# An antibody Fv against a sigma factor

The target was a sigma-70 family RNA polymerase sigma factor from Chloroflexota, possibly just one domain of it.

Target sequence: MLESIETKIRSEAEFLRQLKNQDEQAWSILTTEYGTKIYNYLRHRLPSPQDIEDVLSETLLAAVRSIPTFDGNVTLTTFLFSLANRKIADFWRRQQTTSELPETLMDASLSSDSMEFQEILQKLRPNHLQVLLMRYHVGLGVDEIAKVLGVSYKSTESLLSRARLELRKALDNARVRDV

Starting Fv, numbered sequentially along each chain: VH: QVQLVQSGAEVKKPGSSVKVSCKASGGKFSKLIISWVRQAPGQGLEWMGWIIPFLDYINYAQKFQGRVIITADESSNTAYMELNSLKSEDTAVYYCAKHNNKNFLDWPGFGSAEIDIWGQGTMVTVSS VL: DIVLTQTPLSLPVSLGDQASISCRSSQSLLQSNGKTYLHWYLQKPGQSPKLLIYKTSNRASGVPDRFSGSGSGTDFTLKISRVEAEDLGVYFCSQISLYNIVTFGAGTKLELK

Computed backbone of the complex, before any changes:
Amino acid sequence: MLESIETKIRSEAEFLRQLKNQDEQAWSILTTEYGTKIYNYLRHRLPSPQDIEDVLSETLLAAVRSIPTFDGNVTLTTFLFSLANRKIADFWRRQQTTSELPETLMDASLSSDSMEFQEILQKLRPNHLQVLLMRYHVGLGVDEIAKVLGVSYKSTESLLSRARLELRKALDNARVRDV
Amino acid sequence: QVQLVQSGAEVKKPGSSVKVSCKASGGKFSKLIISWVRQAPGQGLEWMGWIIPFLDYINYAQKFQGRVIITADESSNTAYMELNSLKSEDTAVYYCAKHNNKNFLDWPGFGSAEIDIWGQGTMVTVSS
Amino acid sequence: DIVLTQTPLSLPVSLGDQASISCRSSQSLLQSNGKTYLHWYLQKPGQSPKLLIYKTSNRASGVPDRFSGSGSGTDFTLKISRVEAEDLGVYFCSQISLYNIVTFGAGTKLELK
């Protein structure tokens, strides 16, 4: 148990060192393995496949620029998801200044196997959806989420509790719709 | 692989209540979605409701609304179904069953997460 | 509410026969993604139901090739190419409503003549 934890810490420290030294295999691993995890997170936060790819690219580009000065005070996963969350926030900020055009019309076919659930998730407050995805989809612990968000453990627990309550209410509302 | 083990058979009088347990092993209980389904002797399958334990979210079939209470205890990896005000027509085998959800967001209520693993069933006999 | 109607309710067969069981839905199960989600269960005497076919045509793990499922919209069929003794029992079709309701057909009893 203790040896496994220490081995992971040393392995991640070495991986970070390789990334800082522009090691080609290390960057390939980051873009494939970590990129896949980030992609799966983004697909539940963004409206279209193109938006997912754009924000993923922006996140990975931010990682290229930030890793040389990253001091390793949090895990690489926590660091990368902090970047992704900032890029998601940037995306939605840009959407407020852009008119809704044919993309909304092109989404009229509404995928039914995930559409109703996707619509439920989109009705949640963004910070509630974010914390639910980090906790239950990505699998981060409460302490890790607290670090990503820059808040206390207790504040994170409270946010999760409120997020679960909002999700329950949203599910109840969807269930009562015209059966 | 997940296994669901239910409590033993029960004999009850009309007007009483029964509480059937369903213990899960071999998986993460918080990620399971559990349905309760009953089958009267010689009859078909009748869905009673489901629970999503980490959310404590329950959806009851309308026929059972107000008589059934579905709960879960994450510390013991156990789901429960309590049926109140028992009548002779409640005599049935009661099953718990899990949905085949791939992850937390693969929700069964939108057609994509079939019931795949069933408990052994619990016979509840209501006789006067 | 979606109602699933199975026919026949009883299907007497000889071993080696081909068997065909129908399930009709009161509403289309066709999703906007072009897929349909209907499932089949087999309950052998004295046992719990077991998943046989999921999402219209996919065999569950360990299910022999003699079982096939097909259909779209409102009409679905389960076929057994050559019935064996272990196939006897009650077959149920099932769907999960877009409104979070699980529905079962009444069942088709496959039994020896």

All structures and binding effects described here were computed, not measured.

## The light-chain edge

The first variant carried light S32→A, at a CDR-L1 serine with no lasting hold on the target. Predicted binding was unchanged. Alanine made no steady contact either, although heavy L105 gained a backbone hydrogen bond to target S114. The starting design remained the template.

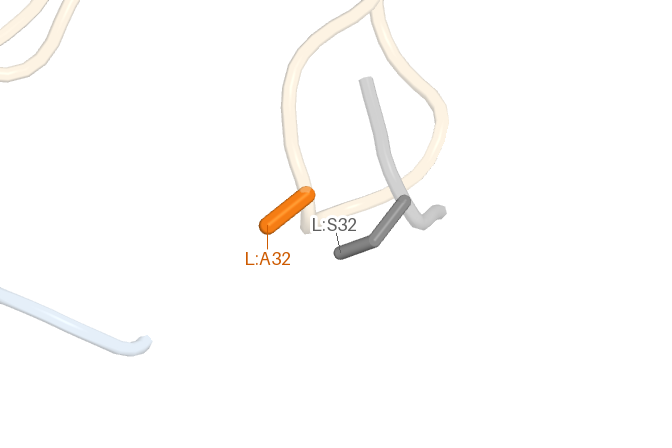
Light S32→A, with no target residue near enough to draw; close-ups show old side chains in gray, new ones in orange and target residues in blue. Each close-up shows one of several predicted models, with close polar atoms joined by dashes; the discussion ignores those that don't recur across predictions.

Next came light Q31→D and Y37→L in CDR-L1, with L98→K in CDR-L3. Q31 had no regular partner, while Y37 grazed target D113 and L98 grazed target E116. Predicted affinity stayed about level, so the template was kept. K98 formed a salt bridge with E116, but D31 put negative charge near D113, and L37 lost contact. Gains and losses on this acidic patch may have cancelled.

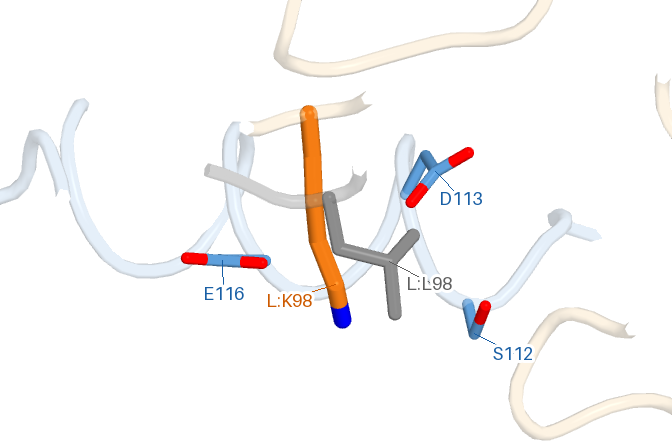
Light L98→K with target S112, D113 and E116.

## CDR-H2 and the helix around target D172

Heavy Y57→L was paired with light L98→Q. Y57, in CDR-H2, lay against target R168, L171 and D172, hydrogen bonding to the backbone of the latter two and to the D172 side chain; L98 only skimmed E116. This variant was a much poorer predicted binder and was dropped. No reliable bound arrangement emerged. Losing the well-connected tyrosine was the likelier cause, though the pair could not establish that.

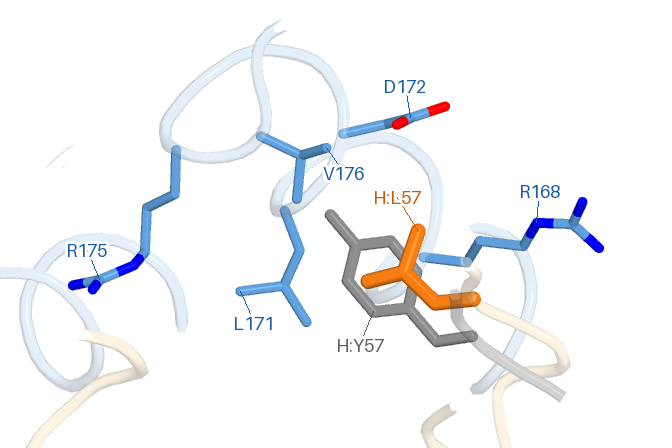
Heavy Y57→L with target R168, L171, D172, R175 and V176.

Heavy Y57→E replaced the same ring and its hydrogen bonding to the helix, this time alone. Predicted affinity was far lower, and the template stood. The complex could not be modelled with confidence. Glutamate lacks both the broad ring and the hydroxyl donor, and its charge may also have been unwelcome beside target D172.

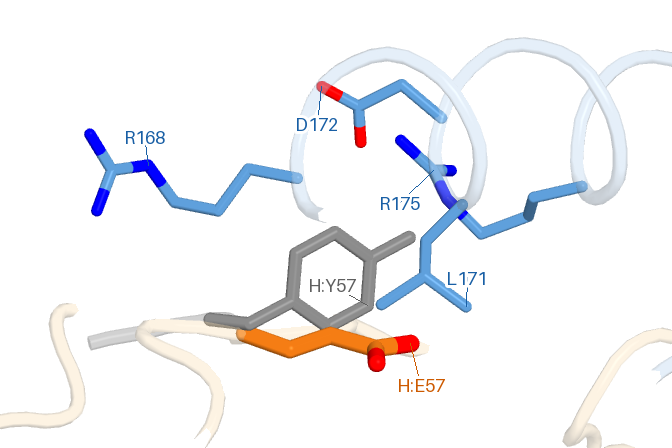
Heavy Y57→E, laid onto the template's pose, with target R168, L171, D172 and R175.

Another variant combined heavy Y57→I, F104→I and W107→T. Besides the tyrosine's contacts around target D172, this involved two CDR-H3 rings: F104 rested on target Y136 and H137, and W107 on target F117. Predicted binding was greatly reduced, and all three substitutions were discarded. With the binding mode uncertain and Y57 already known to be sensitive, little could be concluded about the other two positions.

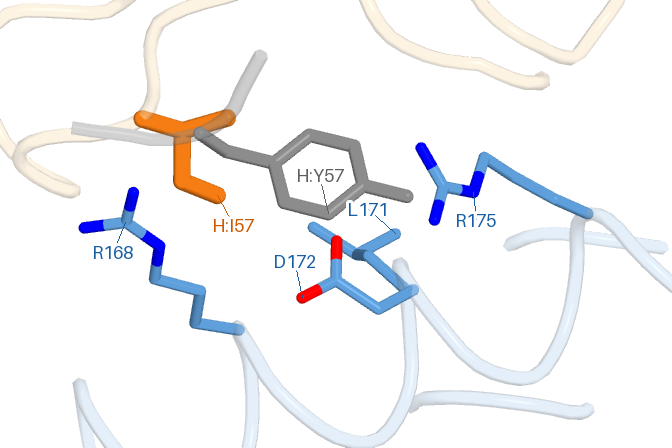
Heavy Y57→I with target R168, L171, D172 and R175.

## The heavy-chain loops around target F117 and Y136

Heavy D56→W came with heavy F110→K. D56, in CDR-H2, just reached target R168, whereas F110, in CDR-H3, leaned on target E116, F117 and I120. The result was a poorer predicted binder and was set aside. W56 still only brushed R168, and K110 found no stable partner despite the nearby acids, although light Y99 now met target R175. Lost nonpolar packing at position 110 was a plausible cause, but the tryptophan could have contributed.

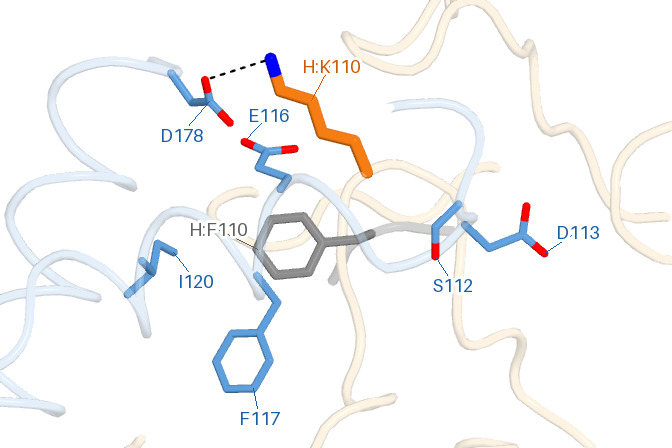
Heavy F110→K with target D113, E116, F117 and I120 among its neighbours.

Heavy K31→V in CDR-H1 was tried with light N100→L in CDR-L3. The lysine had no consistent contact, and the asparagine only glanced off target R175. Predicted affinity was much higher, and this variant became the template. V31 settled against target Y136, L100 had no steady partner, and neighbouring light Y99 lay against R175. Trading a flexible, charged chain for a compact nonpolar one beside an aromatic ring probably helped, though neither substitution was tested alone.

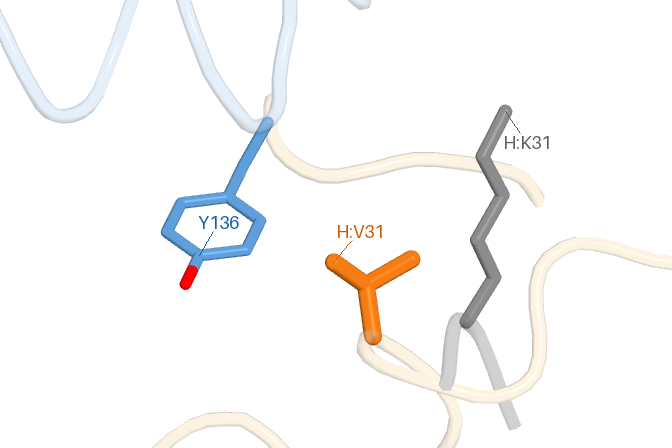
Heavy K31→V with target Y136.

On this template, heavy Y57→V replaced a ring that contacted target R168, L171 and D172 and hydrogen bonded to D172 and R175. Predicted binding was sharply reduced, so tyrosine stayed. The model gave no trustworthy placement. Valine carries no charge, so this loss suggested that glutamate's problem had gone beyond repulsion: the position seemed to need tyrosine's reach, ring and hydroxyl in some combination.

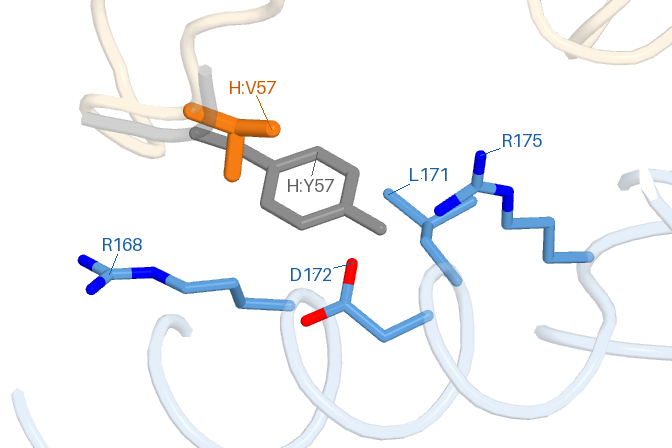
Heavy Y57→V with target R168, L171, D172 and R175.

Heavy V31→L, heavy D56→W and light Y37→R followed together. V31 sat against target Y136, while D56 and Y37 were marginal neighbours of target R168 and D113, respectively. Predicted affinity was lower, and the template was retained. L31 kept the Y136 contact, W56 remained peripheral, and R37 did not engage D113 despite its opposite charge. These contacts did not clearly explain the decline, although both variants containing W56 had now lost ground.

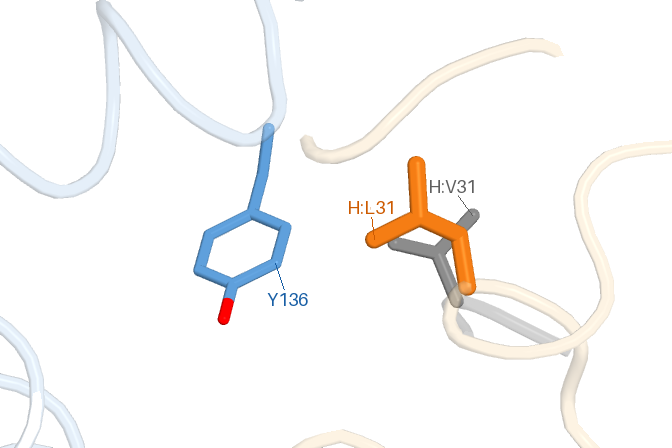
Heavy V31→L with target Y136.

Heavy W107→L altered only the CDR-H3 residue resting on target F117. Predicted binding was improved, and leucine was carried forward. L107 kept the F117 contact, while heavy N59 stopped lying against target R175. No new interaction accounted for the gain; perhaps the smaller nonpolar side chain fitted more easily. A large aromatic ring was evidently unnecessary here.

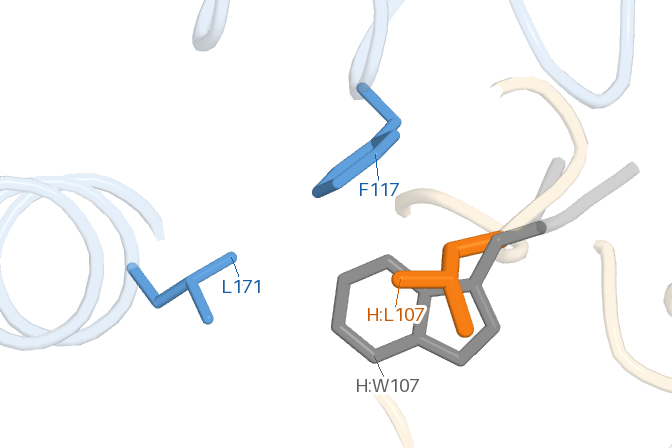
Heavy W107→L with target F117 and L171.

## The target's C-terminal tail and the aromatic contacts

Heavy I58→W enlarged a CDR-H2 residue that made only slight contact with target R175. Predicted affinity was essentially the same, so isoleucine stayed in the template. Tryptophan touched R175 just as lightly, suggesting that the added bulk found little to lean on.

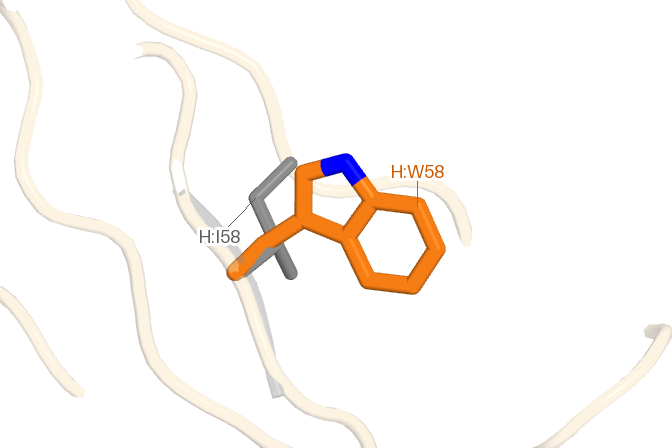
Heavy I58→W, with no target residue within drawing range.

Heavy F104→L and F110→N were combined in CDR-H3. In this template F104 nestled among target L121, L132, L133, Y136 and H137, and F110 lay on target E116. The variant was a poorer predicted binder and was not kept. The Fv shifted: L104 moved onto target F117, and N110 only skirted target D113, M115 and E116. Heavy I33 gained contact with F117, and heavy L105 traded H137 for L121 and Y136. Heavy L107 left F117, and light K55 lost its salt bridge to D113. The two rings had probably helped seat the loop, though their roles could not be separated.

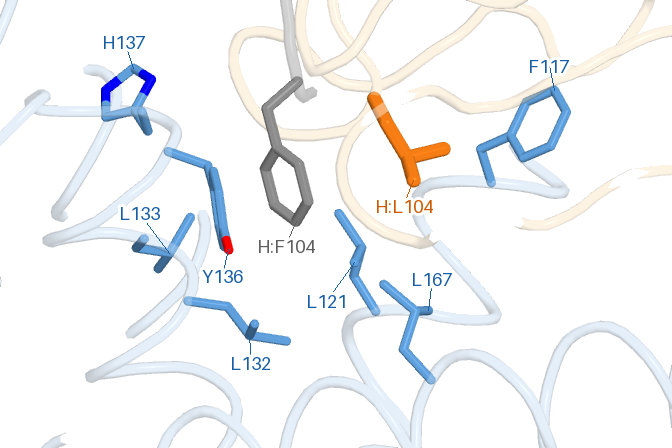
Heavy F104→L with target F117, L121, L132, L133, Y136 and H137 among its neighbours.

Heavy Y57→E returned alongside heavy L105→S and F110→T. Y57 spanned target R168, L171, D172 and R175. L105 contacted target H44, L133 and H137 and made a backbone hydrogen bond to target Q118, while F110 touched E116. Predicted affinity was far lower, leaving the template in place. No dependable complex was obtained. Since Y57→E had done as much alone, the cost of the two CDR-H3 substitutions remained unknown.

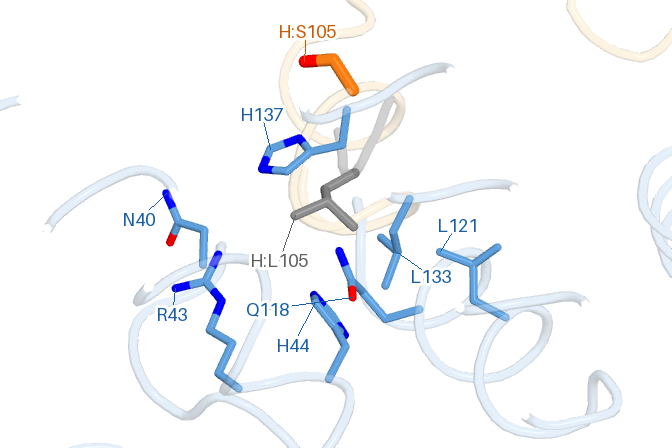
Heavy L105→S, laid onto the template's pose, with target H44, Q118, L133 and H137 among its neighbours.

Heavy K28→N, heavy I58→W and light I101→R made up another variant. K28, in CDR-H1, lightly touched target Y136 through G139; I58 brushed R175; and I101, in CDR-L3, had no persistent contact. This was a better predicted binder and became the template. N28 hydrogen bonded to the Y136 backbone, W58 made a backbone hydrogen bond to target R177, and R101 formed a salt bridge with target D178. Heavy W50 and Y57 also met R177, and Y57 reached target V176, while heavy N59 lost its hydrogen bond to R175 and light Y99 left target A174. A fuller grip on the tail may have helped, as may the new bond at Y136. W58 had been neutral alone, so any benefit from it probably depended on its companions.

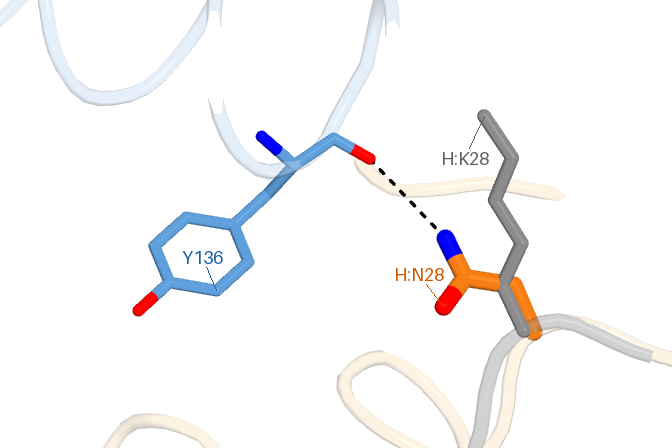
Heavy K28→N with target Y136, the old binder laid onto the new pose.

Heavy F54→V shortened a CDR-H2 side chain that bridged target Y136, R164 and L167. Predicted binding was strongly reduced, and phenylalanine was retained. V54 reached only Y136, and the Fv moved. Heavy N28 and S30 lost their Y136 contacts, and heavy W50 slid from R177 to V176. New contacts from heavy N103 to the Y136 backbone and from heavy F104 to L167 did not compensate. Valine was probably too short to span the two helices.

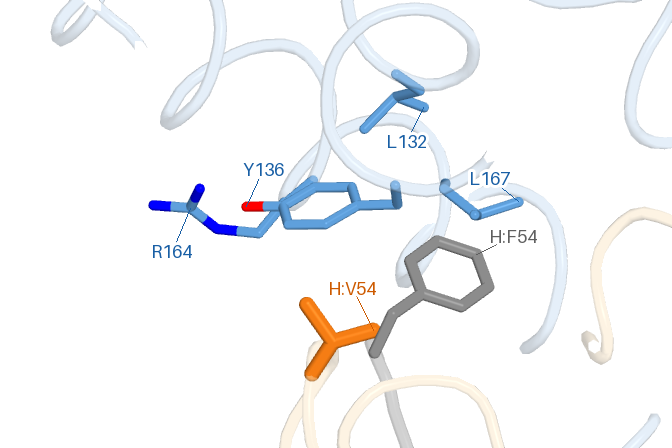
Heavy F54→V with target L132, Y136, R164 and L167.

## The interface as a whole

The best design carried heavy K28→N, K31→V, I58→W and W107→L, with light N100→L and I101→R. It was a much better predicted binder than the starting Fv, with a confidently modelled interface.

Final Fv sequence: VH: QVQLVQSGAEVKKPGSSVKVSCKASGGNFSVLIISWVRQAPGQGLEWMGWIIPFLDYWNYAQKFQGRVIITADESSNTAYMELNSLKSEDTAVYYCAKHNNKNFLDLPGFGSAEIDIWGQGTMVTVSS VL: DIVLTQTPLSLPVSLGDQASISCRSSQSLLQSNGKTYLHWYLQKPGQSPKLLIYKTSNRASGVPDRFSGSGSGTDFTLKISRVEAEDLGVYFCSQISLYLRVTFGAGTKLELK

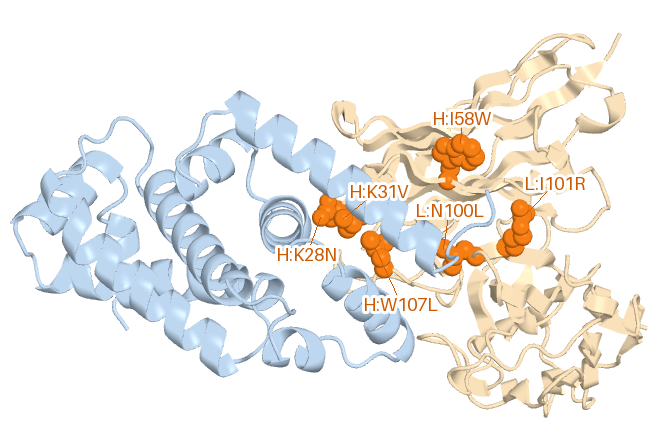
The final complex, with the target in pale blue, the binder in pale orange and side chains that differ from the start as orange spheres.

The predictions most clearly favored two aromatic anchors in CDR-H2: heavy Y57, packing and hydrogen bonding around target D172, and heavy F54, linking target Y136 to R164 and L167. In CDR-H3 they favored leucine over tryptophan at heavy 107, against target F117. Keeping heavy F104 and F110 was also favored, though only combined substitutions tested them.

Around this core, the favored combinations placed a small nonpolar residue at heavy 31 and a hydrogen-bonding one at heavy 28, both beside target Y136, and a positive charge at light 101 opposite target D178. The predictions argued against aliphatic or acidic replacements for heavy Y57, against shrinking heavy F54 and, more tentatively, against polar residues at heavy 110 or tryptophan at heavy 56. Extra bulk or a new salt bridge at the rim did not guarantee higher predicted affinity.